Stepwise replacements in an antibody Fv against bone morphogenetic protein 3

The target was human bone morphogenetic protein 3: QWIEPRNCARRYLKVDFADIGWSEWIISPKSFDAYYCSGACQFPMPKSLKPSNHATIQSIVRAVGVVPGIPEPCCVPEKMSSLSILFFDENKNVVLKVYPNMTVESCACR

The starting Fv, numbered sequentially along each chain, was: VH: QVQLVQSGAEVKKPGASVKVSCKASGYSFTLLGVNWMRQAPGQGLEWMGWIMKFFDGTTYADKFQGRVTFTLDTSISTAYMELSRLRSDDTAVYYCARSLYRRSSGRLRTIWGQGTLVTVSS VL: DVVMTQSPLSLPVTLGQPASISCRSSQSNEYRYRRIYLHWYLQKPGQSPQLLIYEVSNRASGVPDRFSGSGSGTDFTLKISRVEAEDVGVYYCMQTNYGIKTFGQGTKLEIK

Co-folded model of the target and the binder:
């Protein structure tokens, strides 16, 4: 009936600019792999979850239970990469611009 | 479900301004673009320009540059087109249209407002 | 400035017969940056226009297979394999060139 929570990991997400109504402005690319981070950062956290020392301590304090209301660490992007987008600007020119932090390369518990 | 509902017909004198509204139901304009077109009586379609907030992208067709302004009020999901210094040849039905987007079939579509007749007469 | 020229401007057609509408651009939009922004719209009597074909040959959502588009360079064609009564209206081609959209003059399709 219940399902054990999945561990923090990078999940696949393809963004197609037509799905969000941007295709008329964007010449290239038509889509890109953005990914996202989701999943649990449960005690005890294995190395594969890439916890910070802070996240490890937070997880221990929560598991011990002496302080109420301490949440699990968060599953968040660790490394991200950029995307080059070719589009029409307001001056009717074609421009190429590099947008940072568009794709998730790895996730970590923080 | 998604509709674009435009403001009602207007009668204006030469030299005045008109502001046509285009309200979306079922989605937010914050992430989407809006095109503006017009169609004079018995004539074809004419593109006036488009606005998309995310890229700070507003483009006006050369014919209307300096006379038209597009704005968005995302809090009420409404786009506006204001045309100033009206002339009799600005008499037309004015349309807003959503930029192309994908539907469940995997094909693109768009949605046009019902049109707003603006009559400019002395 | 881009000029889009449609032919014919008036197209009477017998029900069930094919129809073909031509659209010529004064400036090529062929594969500039790997995209061709040539679209077709239909405006039925008393209605707002609706998208039929996008990027030369792709049918829009809800458009039946009897509609097809083709072309390259400056010459594009919309075909209807078997005209039905609901196909009556004015057909427009539209091209985007450097972010500027230009409509053709329209082709009025009528059942004779």
């Amino acid at each position: 009936q219940w399902i054990e929570p999945r561990n923090c990991a990078r999940r696949y997400l393809k963004v197609d600019f037509a799905d969000i109504g941007w295709s008329e402005w964007i010449i290239s690319p038509k889509s890109f792999d953005a990914y996202y981070c989701s999943g649990a950062c449960q005690f005890p956290m294995p190395k594969s979850l890439k916890p910070s020392n802070h996240a490890t301590i937070q997880s221990i304090v929560r598991a011990v239970g002496v302080v109420p209301g301490i949440p699990e660490p968060c599953c968040v992007p660790e490394k991200m990469s950029s995307l080059s987008i070719l589009f029409f600007d307001e001056n009717k020119n074609v421009v190429l611009k590099v947008y940072p932090n568009m794709t998730v390369e790895s996730c970590a518990c923080r | 479900q998604v509709q674009l509902v435009q403001s009602g017909a207007e009668v204006k004198k030469p030299g005045a301004s008109v502001k046509v509204s285009c309200k979306a139901s079922g989605y937010s304009f914050t992430l989407l673009g809006v095109n503006w077109m017009r169609q004079a009586p018995g004539q074809g379609l004419e593109w006036m320009g488009w606005i998309m907030k995310f890229f700070d992208g507003t483009t006006y067709a050369d014919k209307f540059q300096g006379r038209v302004t597009f704005t968005l009020d995302t809090s009420i999901s409404t786009a506006y087109m204001e045309l100033s210094r009206l002339r009799s040849d600005d008499t037309a039905v004015y349309y807003c249209a959503r930029s192309l987007y994908r539907r469940s079939s995997g094909r693109l579509r768009t949605i046009w407002g019902q049109g707003t007749l603006v009559t400019v007469s002395s | 400035d881009v000029v889009m020229t449609q032919s014919p401007l008036s197209l009477p057609v017998t029900l069930g017969q094919p129809a073909s509408i031509s659209c010529r651009s004064s400036q090529s939009n062929e594969y500039r940056y790997r995209r061709i922004y040539l679209h077709w719209y239909l405006q039925k009597p008393g209605q707002s226009p609706q998208l039929l074909i996008y990027e030369v040959s792709n049918r829009a959502s809800g458009v039946p297979d009897r509609f097809s588009g083709s072309g390259s360079g400056t010459d594009f064609t919309l075909k209807i394999s078997r005209v039905e009564a609901e196909d009556v209206g004015v057909y427009y081609c539209m091209q985007t060139n450097y972010g500027i959209k230009t409509f053709g003059q329209g082709t009025k399709l009528e059942i004779k």

Every structure and binding outcome described here was predicted by computation rather than measured.

The first variant was VH I51→F + F55→L, both in CDR-H2. The starting design could not be placed reliably on the target, so none of its residues had assignable contacts. Predicted affinity stayed about the same. Trading aliphatic and aromatic side chains left the placement uncertain, and the starting design was retained.

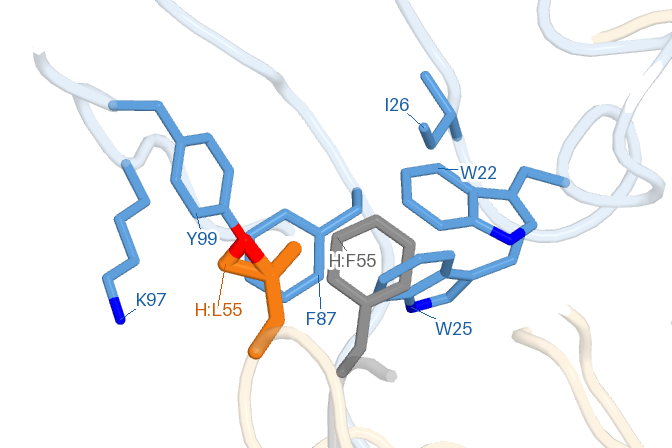
VH F55→L is shown with the old side chain in gray, the new one in orange, and target residues including W22, W25 and Y99 in blue. Each close-up shows one of several predicted models, with close polar atoms joined by dashes; a bond that most other predictions lack is treated as absent in the text.

VH L100→R + VL Y33→W put a positive charge in CDR-H3 and a larger ring in CDR-L1. The pair was computed to be unfavorable. With no dependable model of the complex, the loss could not be traced to either replacement.

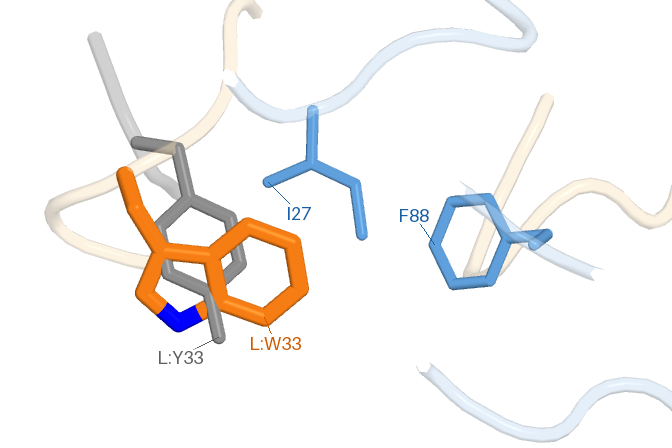
VL Y33→W is shown with target I27 and F88, the old binder superimposed on the new pose.

Next, VH Y101→M + VL G99→E exchanged a CDR-H3 ring for a flexible side chain and added an acid to CDR-L3. Predicted affinity hardly moved, and the binding mode remained unresolved.

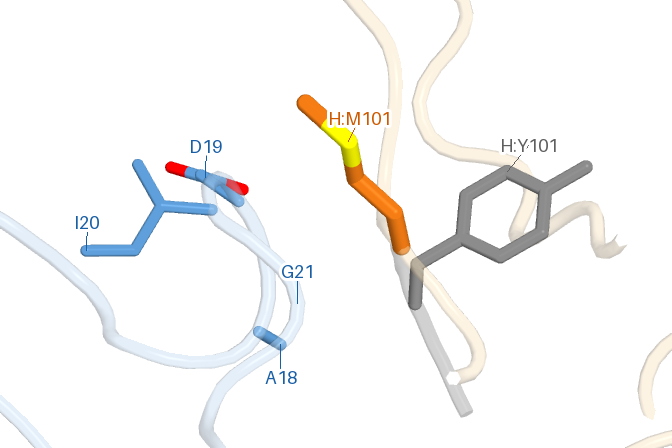
VH Y101→M is shown with target A18, D19, I20 and G21.

VH M52→Y + F54→V added a ring at one CDR-H2 position and removed one nearby. Predicted affinity decreased. Either the added bulk or the lost aromatic surface could have been responsible, but there were no trustworthy contacts to decide between them.

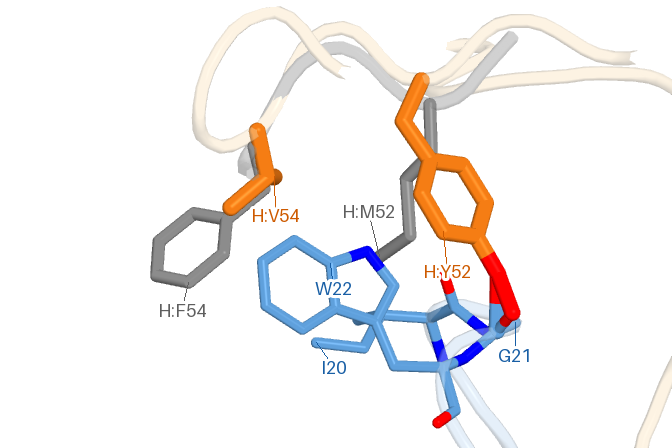
VH M52→Y + F54→V is shown with target I20, G21 and W22, the old binder superimposed on the new pose.

In CDR-H1, VH L31→I moved the branch point of a hydrophobic side chain without changing its size. This was computed to be neutral, and the Fv still had no well-defined position on the target.

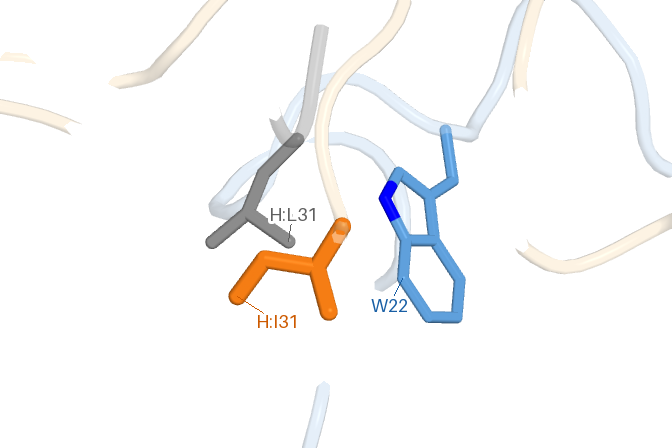
VH L31→I is shown with target W22.

VH F55→L was then tried alone, and it left predicted affinity essentially unchanged. Leucine apparently could stand in for phenylalanine in this background, although the uncertain complex said little about what either was doing.

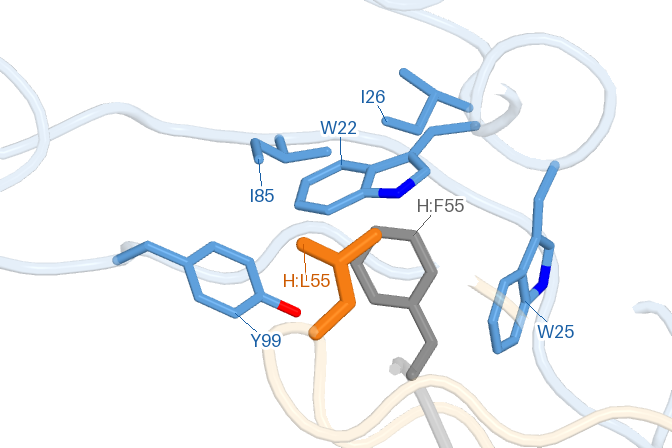
VH F55→L is shown with target W22, W25, I26, I85 and Y99.

VH M52→Q replaced the CDR-H2 methionine with a polar amide of similar length. The replacement was computed to be unfavorable. Contacts again could not be assigned, but a loss with so little change in size suggested that the position preferred a nonpolar side chain.

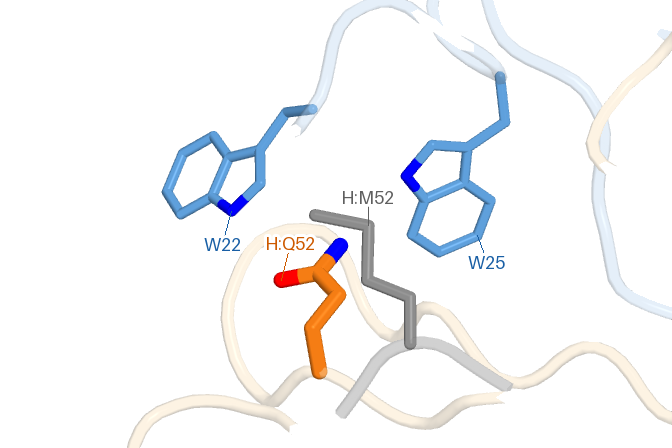
VH M52→Q is shown with target W22 and W25.

Still on the starting design, VH L32→Q + VL I100→W replaced two aliphatic residues of unknown role, in CDR-H1 and CDR-L3 respectively. Predicted affinity increased, and this became the best design so far. The model now placed the Fv with some confidence. VH Q32 lay against target I20 and hydrogen-bonded to its backbone, while VL W100 rested on target F88, E90 and K92. A broad indole can cover both an aromatic neighbor and the methylene groups of charged side chains. The two replacements may have anchored separate parts of the site, but their contributions could not be separated.

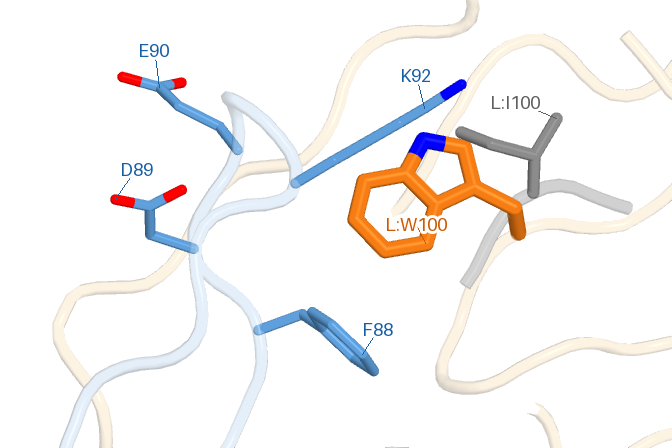
VL I100→W is shown with target F88, D89, E90 and K92, the old binder superimposed on the new pose.

From that design came VH M52→E + VL W100→R. The methionine had packed against target W22 and W25, and the tryptophan against target F88, E90 and K92. Predicted affinity decreased, and the placement became unreliable again. A carboxylate would be costly to bury between tryptophans, in keeping with the earlier glutamine result, though removing the VL indole could also have explained the loss.

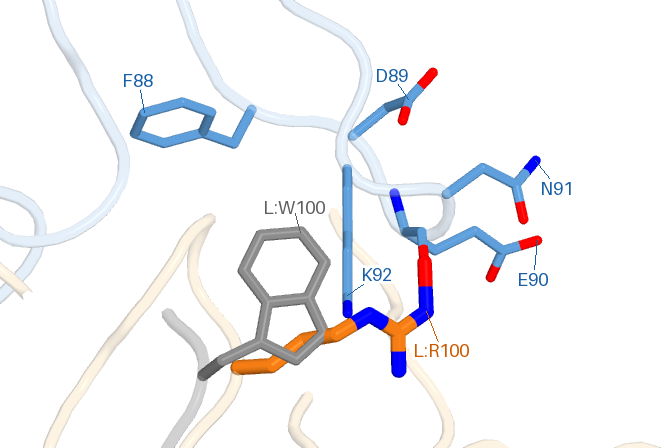
VL W100→R is shown with the target segment from F88 to K92.

VH Y101→D + VL G99→K changed two lightly engaged residues: the tyrosine had grazed target A18 through G21, and the glycine had brushed target E24. There was no appreciable change in predicted affinity, so the pair was not kept. In a shifted pose, VL K99 formed a salt bridge with target E90, packed against target D89 and hydrogen-bonded to the backbone of target F88. VH D101 only skimmed target D19 and I20. Other hydrogen bonds appeared, but VH Q32, F54 and F55 lost packing against target I20, M102 and W22 respectively. The polar gains seemed to have been offset by poorer packing.

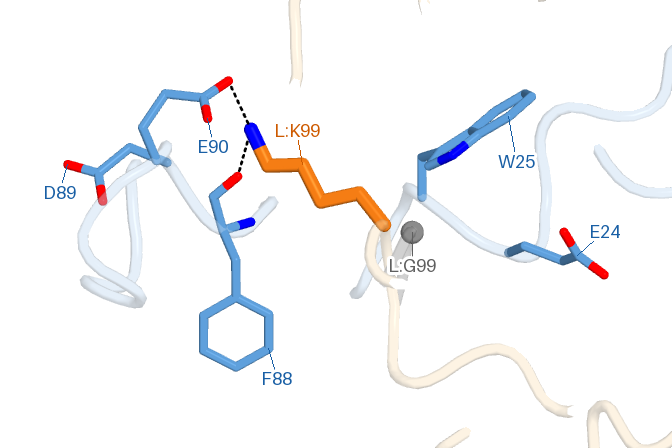
VL G99→K is shown with target E24, W25, F88, D89 and E90.

VL R35→I + W100→R replaced a CDR-L1 arginine that scarcely reached target I26, along with the tryptophan lying on target F88, E90 and K92. This combination was computed to be unfavorable, and no reliable complex emerged. Both variants carrying VL R100 had now behaved this way, which cast suspicion on it without isolating it.

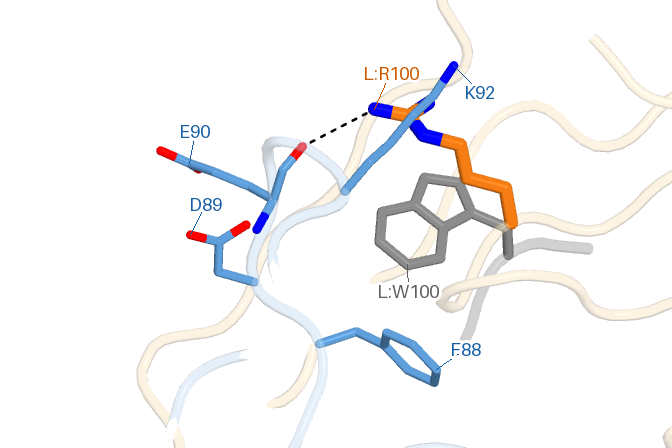
VL W100→R is shown with target F88, D89, E90 and K92.

The next variant was VH F55→L + VL T96→V. The phenylalanine had nestled among target W22, W25, I26, I85 and Y99, whereas the CDR-L3 threonine had made only glancing contact with target E24. Predicted affinity was about level with the best design so far, which was retained. The variant's pose was uncertain, however, so there was no telling whether leucine filled the same hydrophobic patch.

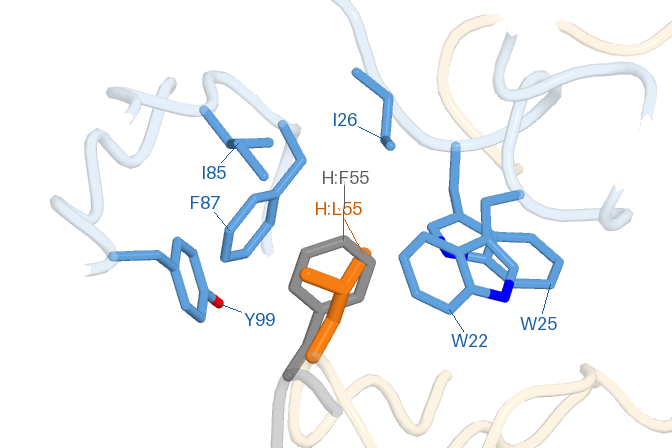
VH F55→L is shown with target W22, W25, I26, I85, F87 and Y99.

VH M52→L + G57→I altered the methionine lying against target W22 and W25 and a CDR-H2 glycine that just reached target W25. The pair was computed to be favorable and was carried forward. VH L52 kept contact with both tryptophans, and VH I57 packed against target W25 and F87. VH F55 traded target I26 for M102, VL R35 and Y37 picked up target A18 and S23, and VH Q32 lost its packing on target I20. Fuller coverage of the aromatic surface by isoleucine was a plausible explanation, although the less flexible leucine may also have helped.

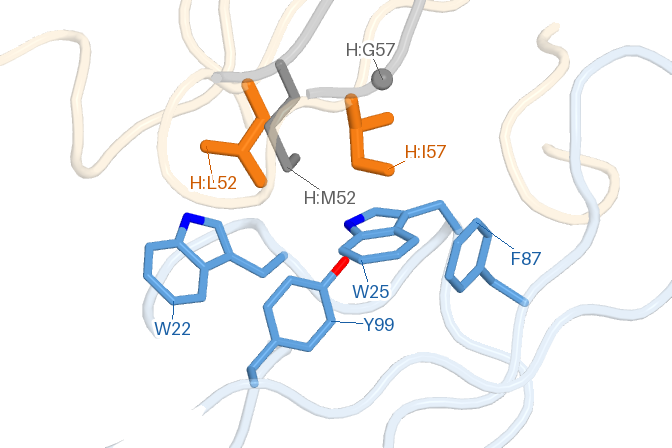
VH M52→L + G57→I is shown with target W22, W25, F87 and Y99.

In CDR-H3, VH S99→T added a methyl group to a serine that had sat against target G21. Predicted affinity increased greatly, making this the best design so far. The threonine kept that packing and also hydrogen-bonded to the backbone of target G21. Its neighbor VH R98 gained a hydrogen bond to the backbone of target I20, while VH Q32 and F55 gained packing on target W22 and F17 respectively. The recent VL contacts with target A18 and S23 disappeared, as did a hydrogen bond from the VH L31 backbone to target W22. The β-branched threonine probably steadied CDR-H3 against the target loop, where glycine leaves the main chain accessible.

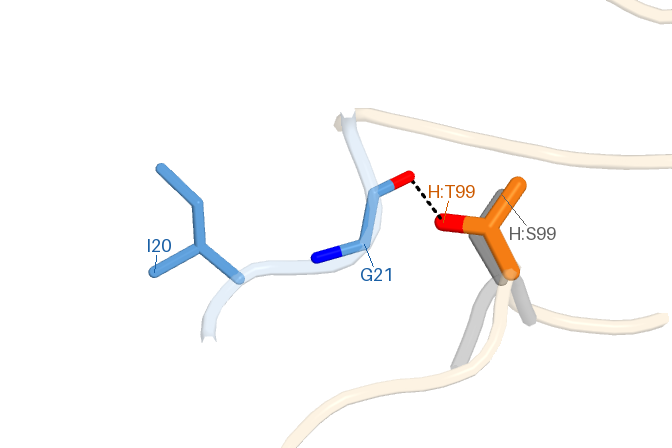
VH S99→T is shown with target I20 and G21.

VL W100→R was then made alone, in a background where the indole lay against target E90 and K92. A large decrease in predicted affinity followed. The arginine hydrogen-bonded to the backbone of target E90 and packed against target K92, bringing like charges together. Elsewhere, VH F55 lost target F17 and M102, and VH R98 lost its bond to target I20. New interactions, including a salt bridge from VH D62 to target K92, did not compensate. Charge repulsion and loss of the flat ring were the likely causes, consistent with both earlier variants containing this replacement.

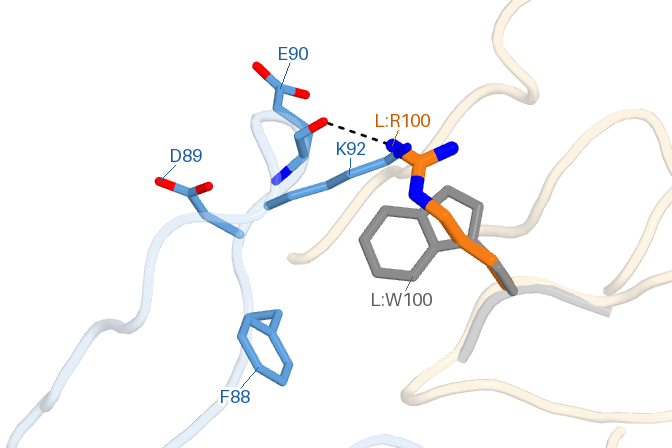
VL W100→R is shown with target F88, D89, E90 and K92.

VH Y101→R + VL G99→S replaced a tyrosine that now packed against target I20 and a glycine that shared a main-chain hydrogen bond with target E24. The result was computed to be about neutral and was not carried forward. The pose shifted, with VH R101 lying against target A18 and D19 and forming a salt bridge to the latter, and VL S99 touching target F88. Meanwhile, VH T99 lost its hold on target G21. Once again, a new salt bridge seemed to have come at the expense of existing contacts.

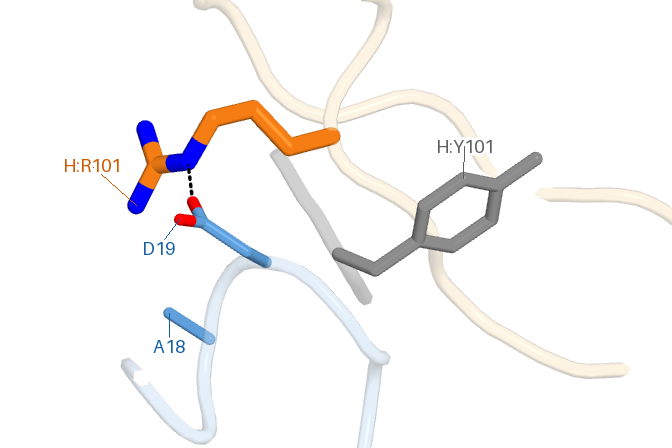
VH Y101→R is shown with target A18 and D19, the old binder superimposed on the new pose.

VH F54→W enlarged a CDR-H2 ring that had rested on target W22 and M102. This was computed to be strongly unfavorable. The tryptophan kept target W22 but lost M102. VH Q32 and L52 also came away from target W22, and VH F55 from target F17, although VH L31 gained contact with target W22. The indole was probably too bulky to fit without disturbing its neighbors.

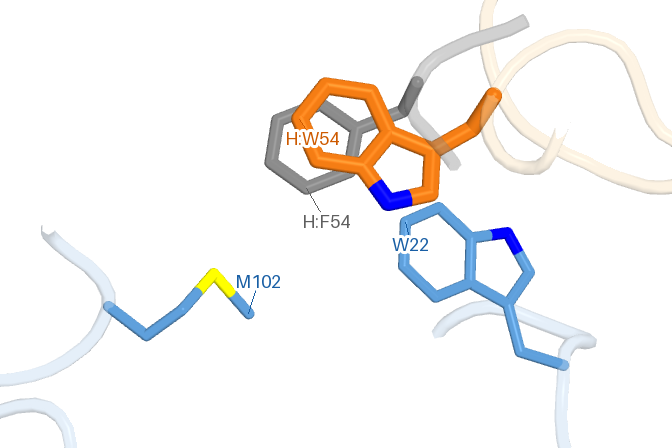
VH F54→W is shown with target W22 and M102.

VH F55→I + VL Y98→P replaced two aromatic residues. The phenylalanine had contacted target F17, W22, W25, I85, Y99 and M102, with its backbone hydrogen-bonded to target Y99. The CDR-L3 tyrosine had packed against target I27 and F88 and shared a main-chain hydrogen bond with target E24. Predicted affinity decreased sharply. In the altered pose, VH I55 retained only target W25, while VL P98 touched target W25, I26, I27 and F88 but lacked the hydrogen bond. Isoleucine may have been too short or wrongly branched for the patch, and proline may have reshaped CDR-L3. Neither was tested alone, and leucine had been tolerated at VH 55 in earlier backgrounds, so the loss could not simply be blamed on removing that ring.

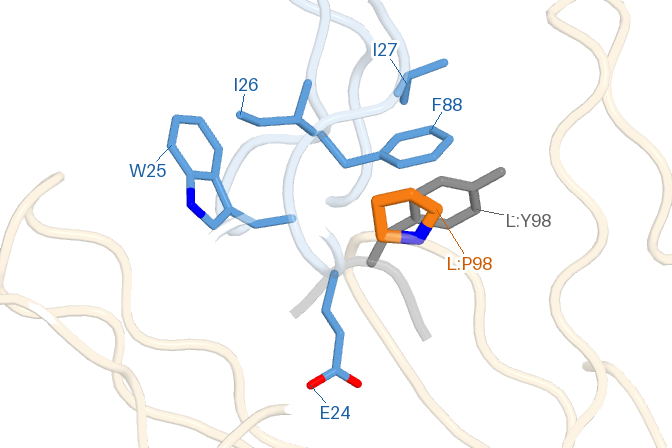
VL Y98→P is shown with target E24, W25, I26, I27 and F88.

The best design overall carried VH L32→Q + M52→L + G57→I + S99→T and VL I100→W. Its predicted affinity was far higher than that of the starting design, and its interface was modeled with moderate confidence.

Its sequence was: VH: QVQLVQSGAEVKKPGASVKVSCKASGYSFTLQGVNWMRQAPGQGLEWMGWILKFFDITTYADKFQGRVTFTLDTSISTAYMELSRLRSDDTAVYYCARTLYRRSSGRLRTIWGQGTLVTVSS VL: DVVMTQSPLSLPVTLGQPASISCRSSQSNEYRYRRIYLHWYLQKPGQSPQLLIYEVSNRASGVPDRFSGSGSGTDFTLKISRVEAEDVGVYYCMQTNYGWKTFGQGTKLEIK

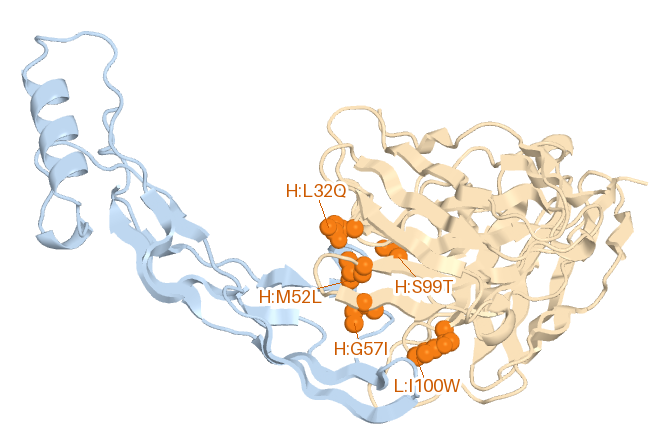
The whole final complex is shown with the target in pale blue, the binder in pale orange, and the side chains that differ from the start as orange spheres.

Taken together, the predictions favored a binder that covered target W22, W25 and their hydrophobic neighbors with closely fitted nonpolar side chains. CDR-H2 supplied these through aromatic VH W50, F54 and F55 and aliphatic VH L52 and I57, with VH Q32 of CDR-H1 alongside. Along target D19 to G21, the favored design made hydrogen bonds to the backbone, with threonine at VH 99 the clearest single gain and VH R102 pairing with target D19. On the other chain, VL H39 and K101 and the backbone of VL Y98 and G99 provided polar partners for target E24, while VL 100 was best served by a broad aromatic side chain against target E90 and K92.

The predictions argued against a polar side chain at VH 52, a larger ring at VH 54, arginine at VL 100, and isoleucine at VH 55 combined with proline at VL 98. VH 101 and VL 99 accepted varied pairs of replacements without predicted benefit, suggesting that an extra salt bridge was worth little if it displaced existing packing or backbone hydrogen bonds.